Substitutions in an antibody Fv against Burkholderia Gp65

A helical tyrosine, flanked by a leucine and a tryptophan, marks the site on Burkholderia Gp65 that this antibody Fv faces. Two acidic side chains and a hydrophobic patch lie nearby. All structures and binding outcomes here are computed predictions, not experimental measurements.

Target sequence: MSEIACIELSSVPEPLRAIAASRVDDVSGDRLVAFTGCPVIGREADHGEIEFSFPRGVDLRESFIDWMLYWGIPFRVFM

Starting design: VH: QVQLVQSGAEVKKPGSSVKVSCKASGGTYDYPAIHWVRQAPGQGLEWIGRIVIVLDSTNYNQKFKGRATITADKSTSTAYMELSSLRSEDTAVYYCARNENTGGKPNTYWGQGTLVTVSS VL: QIQLTQSPSSLSASVGDRVTITCSASSSVIPGYWYQQKPGKAPKAWIYYASNLVSGVPSRFSGSGSGTDYTLTISSLQPEDFATYYCQQGQKSPWTFGGGTKVEIK

Folding the sequences together gives this model.
Amino acid sequence: MSEIACIELSSVPEPLRAIAASRVDDVSGDRLVAFTGCPVIGREADHGEIEFSFPRGVDLRESFIDWMLYWGIPFRVFM
Amino acid sequence: QVQLVQSGAEVKKPGSSVKVSCKASGGTYDYPAIHWVRQAPGQGLEWIGRIVIVLDSTNYNQKFKGRATITADKSTSTAYMELSSLRSEDTAVYYCARNENTGGKPNTYWGQGTLVTVSS
Amino acid sequence: QIQLTQSPSSLSASVGDRVTITCSASSSVIPGYWYQQKPGKAPKAWIYYASNLVSGVPSRFSGSGSGTDYTLTISSLQPEDFATYYCQQGQKSPWTFGGGTKVEIK
């Protein structure tokens, strides 16, 4: 059901990386990463990648897509 | 080295429609977004909308909602922009554009532009 | 939508002059882009993230700013720099562009 966007952390602009907030989720054990202006919380994956679950709501989904497009962040999509 | 090649110039009558194509080749991204921007003679740049091809996700400038339709054919890496109910004010060069980012260094590649002239 | 106001709309300058172009956003934006466009040509990406030069852009160009106010500066104008420059934001849909600044030969 949910699509997943996968980005390389190294492709995120340095200003965003430098101020990104992270914490470990108590339930899943995932390291969660929040980027300024991004409406979706990412989770760290293997090999320096960050995964985002696409939101269900159209407005939030489009805001997330536009955030990646604005910063020129390349992404792959899994279904 | 992304290359965007657009269809040729068109002359249209008011009330008709036009469909401009933009074929992408090369580049470092598997699933690019294609943006459409127009420029009326002597005027600035105006964003029409964009498609993220892999998601079939479109977003439009509200000014063009209801008249503009952006589509894509993933198998040919070609995006299309159709504008209906044409008026003389729609006379412009229509560009497609694609953002690329290599190692955190973005660049934007533009097609050569397609002149659409709307006149009686 | 976020409006971008460029100033001036046009200017005349001589080779060697220092030129400064401003872009003011109607609300705070994460740093945007600048484009150079010559007559009859598509725009070219010129500056990204307010202050970073696109590869191949001469070092006489610089960009700065944050929040709502951004500038593009050419330290010593050259003949190939006569063009129209646009600022652009894409943080919020729709993409919006400044009205452009035409830099002309004096």

Numbering is sequential along each chain. H: and L: mark the binder's heavy and light chains, and unprefixed residues belong to the target. Initially, CDR-L1 meets Tyr70 and Trp71, CDR-H3 bonds to the backbone around them, and CDR-H2 spans Glu62, Asp66 and the hydrophobic patch.

Trial 1. Swapped into the starting design, L:P31A leaves predicted binding about the same. Alanine keeps this CDR-L1 position's backbone hydrogen bond to Tyr70 and adds contact with Trp71, while H:Asn101 loses its bond to the Trp71 backbone. Proline is retained.

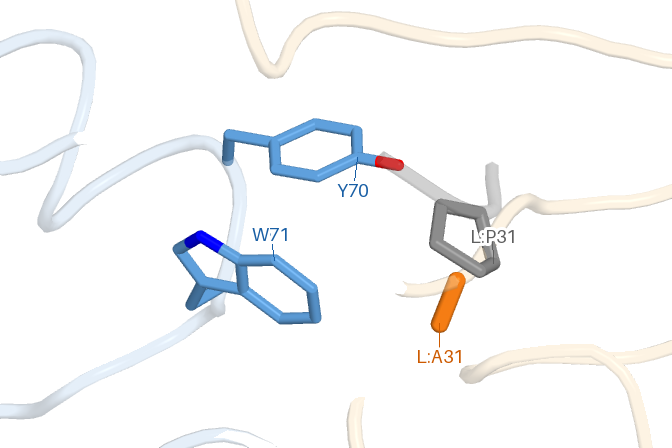
L:P31A beside Tyr70 and Trp71, with the old side chain gray, the new one orange and target residues blue. Only one of the repeated predictions is pictured each time, with dashes for its possible hydrogen bonds; the text counts only contacts that most of the models share.

Trial 2. The predicted consequence of H:Y29D with H:N99M is greatly strengthened binding. In CDR-H1, aspartate gives up most of tyrosine's contact with Pro74. In CDR-H3, methionine trades asparagine's hydrogen bond to the Leu69 backbone for packing against Gly72. A flexible nonpolar side chain may suit that surface, but neither substitution is tested alone. Both are carried forward.

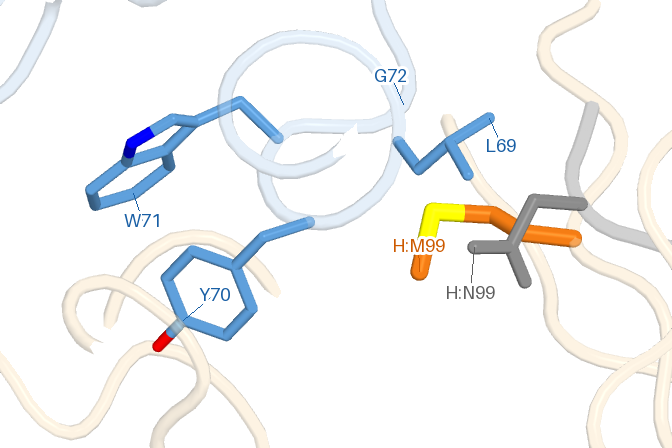
H:N99M with Leu69, Tyr70, Trp71 and Gly72.

Trial 3. For H:V52W, relative to the best design so far, modelled binding deteriorates sharply. The CDR-H2 valine rests against Leu69, while tryptophan also reaches Ile65, Phe75 and Val77. However, H:Tyr31 loses its hold on Phe75, Arg76 and the Val77 backbone, suggesting that the bulky ring crowds it out. Valine stays.

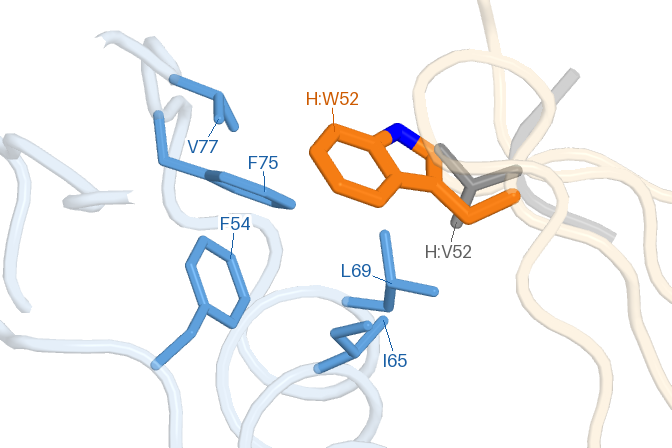
H:V52W among Phe54, Ile65, Leu69, Phe75 and Val77.

Trial 4. Introduced into the best design so far, L:P31T severely impairs predicted binding. Proline now only grazes Tyr70, whereas threonine bonds to it through the backbone and contacts both it and Trp71. Backbone bonds from L:Ile30 and L:Gly32 to Tyr70 disappear, as does the H:Arg50 bond to the Glu62 backbone. Branched threonine may distort the loop where alanine does not, and it is discarded.

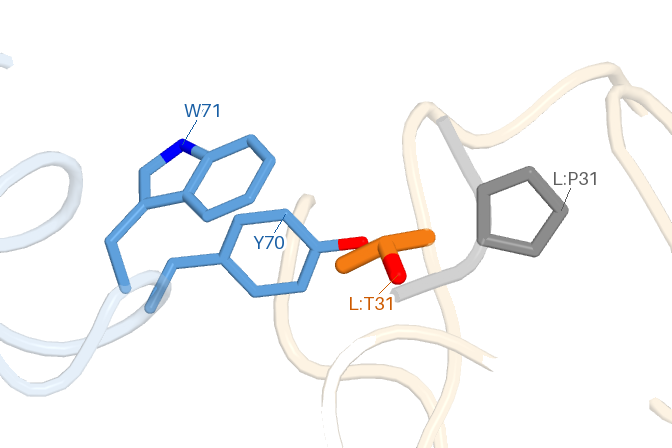
L:P31T beside Tyr70 and Trp71.

Trial 5. The computed consequence of H:R50L with H:N59L is much weaker binding. Beforehand, the CDR-H2 arginine forms salt bridges with Glu62 and Asp66, and the asparagine hydrogen-bonds to Asp66. The variant cannot be placed reliably on the target, so its contacts are unknown. Leucines probably leave both carboxylates without polar partners. Neither is kept.

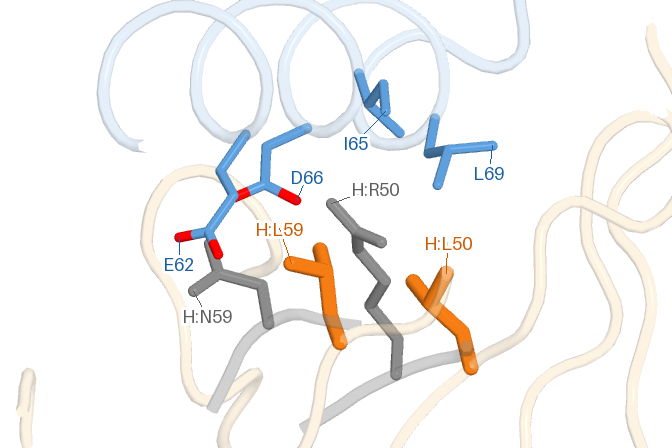
H:R50L and H:N59L with Glu62, Ile65, Asp66 and Leu69.

Trial 6. With L:G32P, predicted binding improves on the best design so far. Proline only brushes Tyr70, and the backbone bonds from this position and L:Ile30 to that residue vanish. Elsewhere, H:His35 gains contact with Leu69, and H:Asn101 exchanges a bond to the Gly72 backbone for one to that of Ser11. Proline may stiffen CDR-L1 in a useful shape, though the contacts alone do not explain the gain. It is carried forward.

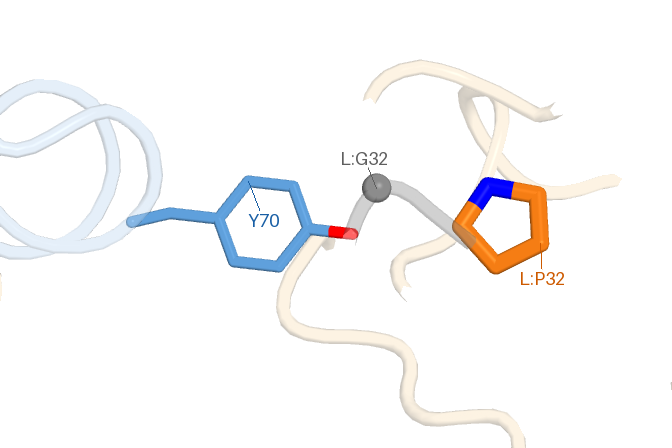
L:G32P beside Tyr70.

Trial 7. Added to the best design so far, H:A33G and H:N101S boost predicted binding. Glycine in CDR-H1 surrenders most of alanine's contact with Leu69. Serine in CDR-H3 keeps the bond to the Ser11 backbone, loses asparagine's contacts with Trp71 and Pro74, and forms a backbone-to-backbone bond with Gly72. H:Pro106 also reaches Pro13. Smaller side chains may let the loops settle better, but their separate effects are unknown. Both are kept.

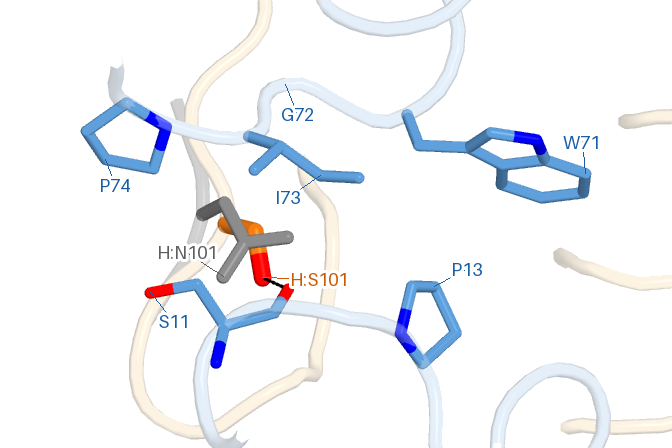
H:N101S with Ser11, Pro13, Trp71, Gly72 and Pro74.

Trial 8. The expected result of H:N59R with L:Y33W is essentially preserved binding. Arginine replaces the hydrogen bond to Asp66 with a salt bridge and touches Glu62. Tryptophan in CDR-L1 still lies against Tyr70 and Trp71 but lacks tyrosine's bond to the Tyr70 backbone. The changes may each be neutral or may cancel out, and neither is adopted.

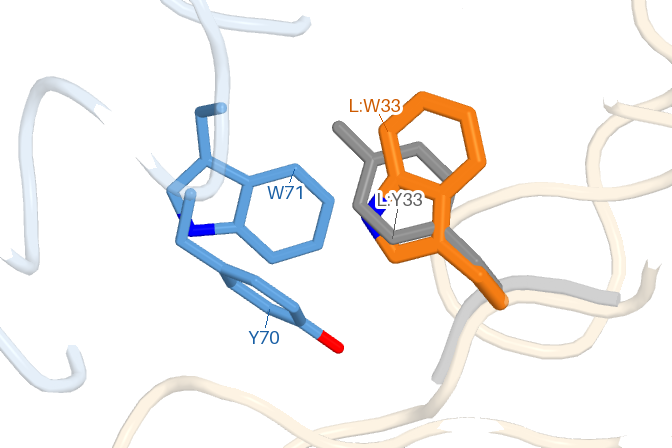
L:Y33W beside Tyr70 and Trp71.

Trial 9. For H:P32Y, modelled binding remains about level with the best design so far. This CDR-H1 proline has no stable target contact, and tyrosine merely skims Leu69. L:Trp95 gains contact with Tyr70 while contacts with Gly37, Trp71 and Gly72 lapse elsewhere, so the added ring appears to offer little overall. Proline stays.

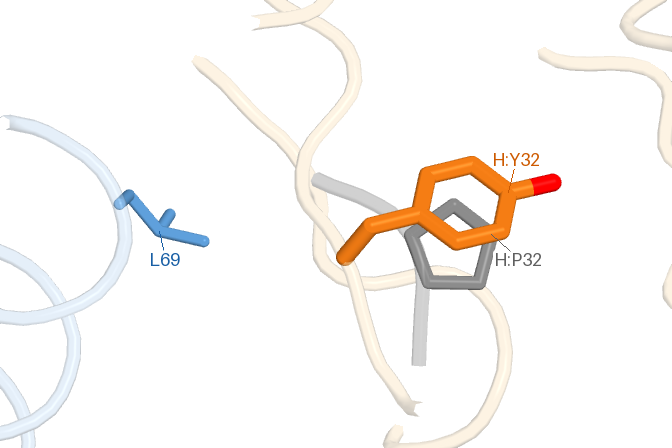
H:P32Y near Leu69.

Trial 10. Placed in the best design so far, H:V52I and L:Y33R strongly impair predicted binding. Isoleucine keeps Leu69 but shifts from Phe75 to Ile65, and H:Tyr31 loses its bond to the Val77 backbone. Arginine preserves tyrosine's Tyr70 contacts but not its packing with Trp71. Extra bulk in CDR-H2 or the loss of the aromatic ring could be responsible. Both substitutions are dropped.

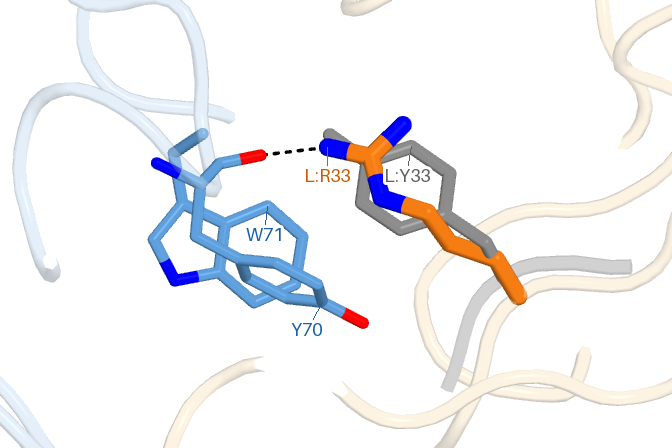
L:Y33R beside Tyr70 and Trp71.

Trial 11. The predicted consequence of H:D30Q is largely unchanged binding. Aspartate and glutamine both make only glancing contact with Arg76, suggesting that the negative charge at this CDR-H1 position contributes little. Aspartate remains.

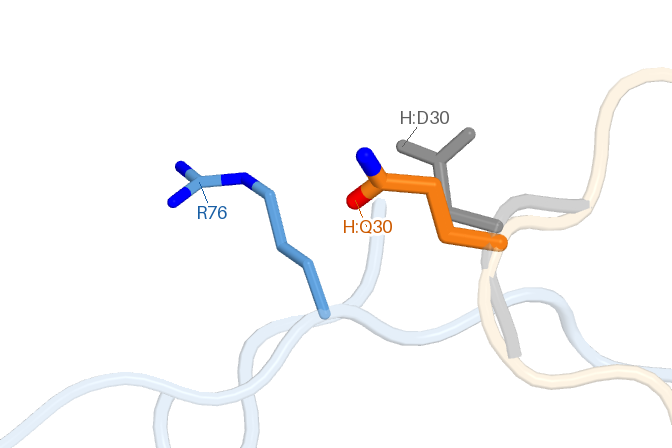
H:D30Q near Arg76.

Trial 12. With H:D30E and H:N59V, computed binding stays close to that of the best design so far. Glutamate, like aspartate, scarcely reaches Arg76. Valine gives up the hydrogen bond to Asp66 and leans against Glu62, so that bond seems dispensable while H:Arg50 is present. Neither substitution is retained.

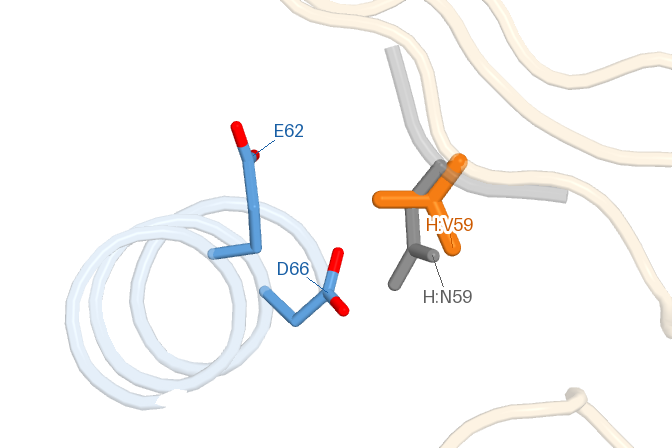
H:N59V with Glu62 and Asp66.

Trial 13. Swapped into the best design so far, H:L55E and L:Y33W greatly weaken predicted binding. The CDR-H2 leucine nestles against Phe54, Phe75 and Val77, whereas glutamate finds no lasting contact. Tryptophan again keeps the aromatic packing without the hydrogen bond. Since it is tolerated in trial 8, albeit with another partner, a charge facing the hydrophobic patch is the likelier cause. The pair is discarded.

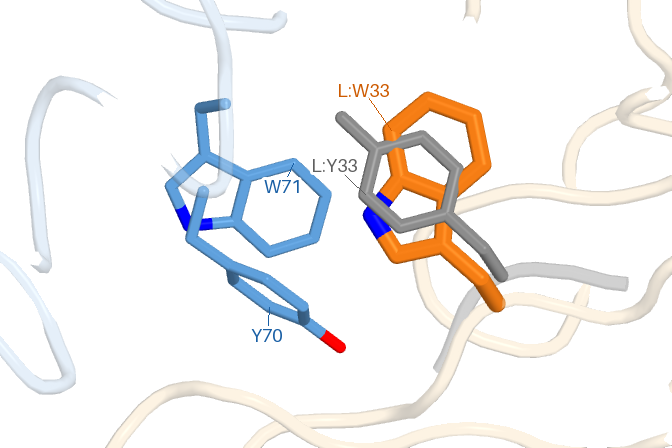
L:Y33W with Tyr70 and Trp71.

Trial 14. The modelled consequence of H:R50I with L:Y33M is far weaker binding. Isoleucine retains contact with Leu69 but loses both salt bridges, and H:Ser57 no longer bonds to Glu62. Methionine bonds to Tyr70 through its own backbone, without tyrosine's packing against Tyr70 and Trp71. Both losses plausibly contribute, and neither substitution is kept.

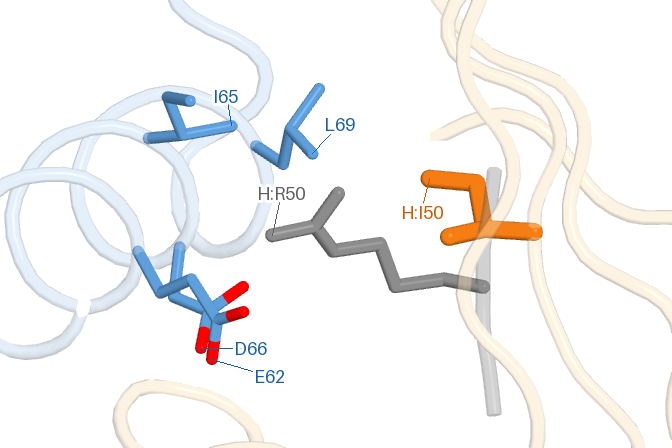
H:R50I with Glu62, Ile65, Asp66 and Leu69.

Trial 15. For L:Y33V, relative to the best design so far, predicted binding deteriorates. Valine touches Tyr70 and bonds to it through its own backbone, but no longer reaches Trp71. H:Pro106 also loses Trp71, although L:Tyr48 gains contact there. A short side chain apparently cannot replace the aromatic ring, and tyrosine stays.

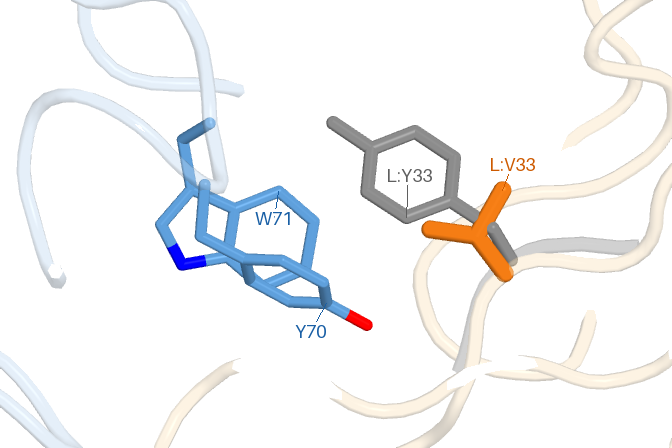
L:Y33V beside Tyr70 and Trp71.

The best design overall comes from trial 7 and carries H:Y29D, H:A33G, H:N99M, H:N101S and L:G32P. It is predicted to bind far better than the starting design, and its interface is modelled with confidence.

Final design: VH: QVQLVQSGAEVKKPGSSVKVSCKASGGTDDYPGIHWVRQAPGQGLEWIGRIVIVLDSTNYNQKFKGRATITADKSTSTAYMELSSLRSEDTAVYYCARMESTGGKPNTYWGQGTLVTVSS VL: QIQLTQSPSSLSASVGDRVTITCSASSSVIPPYWYQQKPGKAPKAWIYYASNLVSGVPSRFSGSGSGTDYTLTISSLQPEDFATYYCQQGQKSPWTFGGGTKVEIK

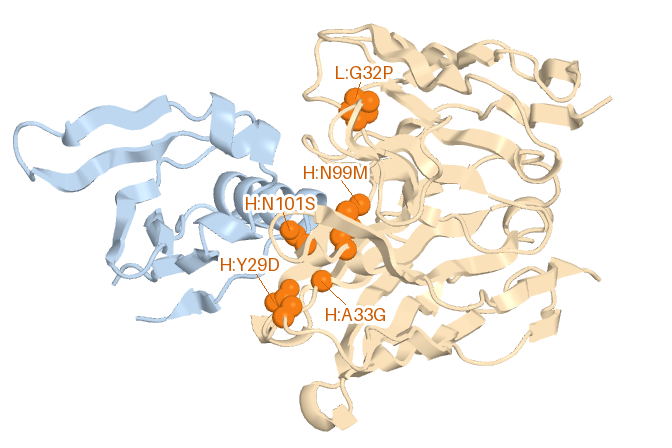
The final complex, with the target pale blue, the binder pale orange and side chains that differ from the start as orange spheres.

The predictions favor a binder that matches three surfaces of Gp65. Glu62 and Asp66 call for a positive partner, H:Arg50, supported by H:Ser57. The hydrophobic surface of Phe54, Leu69, Phe75 and Val77 suits the moderately sized H:Val52 and H:Leu55, with room left for H:Tyr31. Tyr70 and Trp71 favor an aromatic neighbor such as L:Tyr33. Around these anchors, the predictions prefer a rigid L:Pro32, the small pair H:Gly33 and H:Ser101, and H:Met99 together with H:Asp29.

H:Asp30, H:Pro32 and, with H:Arg50 intact, H:Asn59 tolerate the replacements tried without predicted gain. The clearest things to avoid are a bulky ring in place of H:Val52, threonine in place of L:Pro31 and a short aliphatic side chain in place of L:Tyr33. Paired substitutions also argue against removing the charge of H:Arg50 or replacing H:Leu55 with an acidic residue.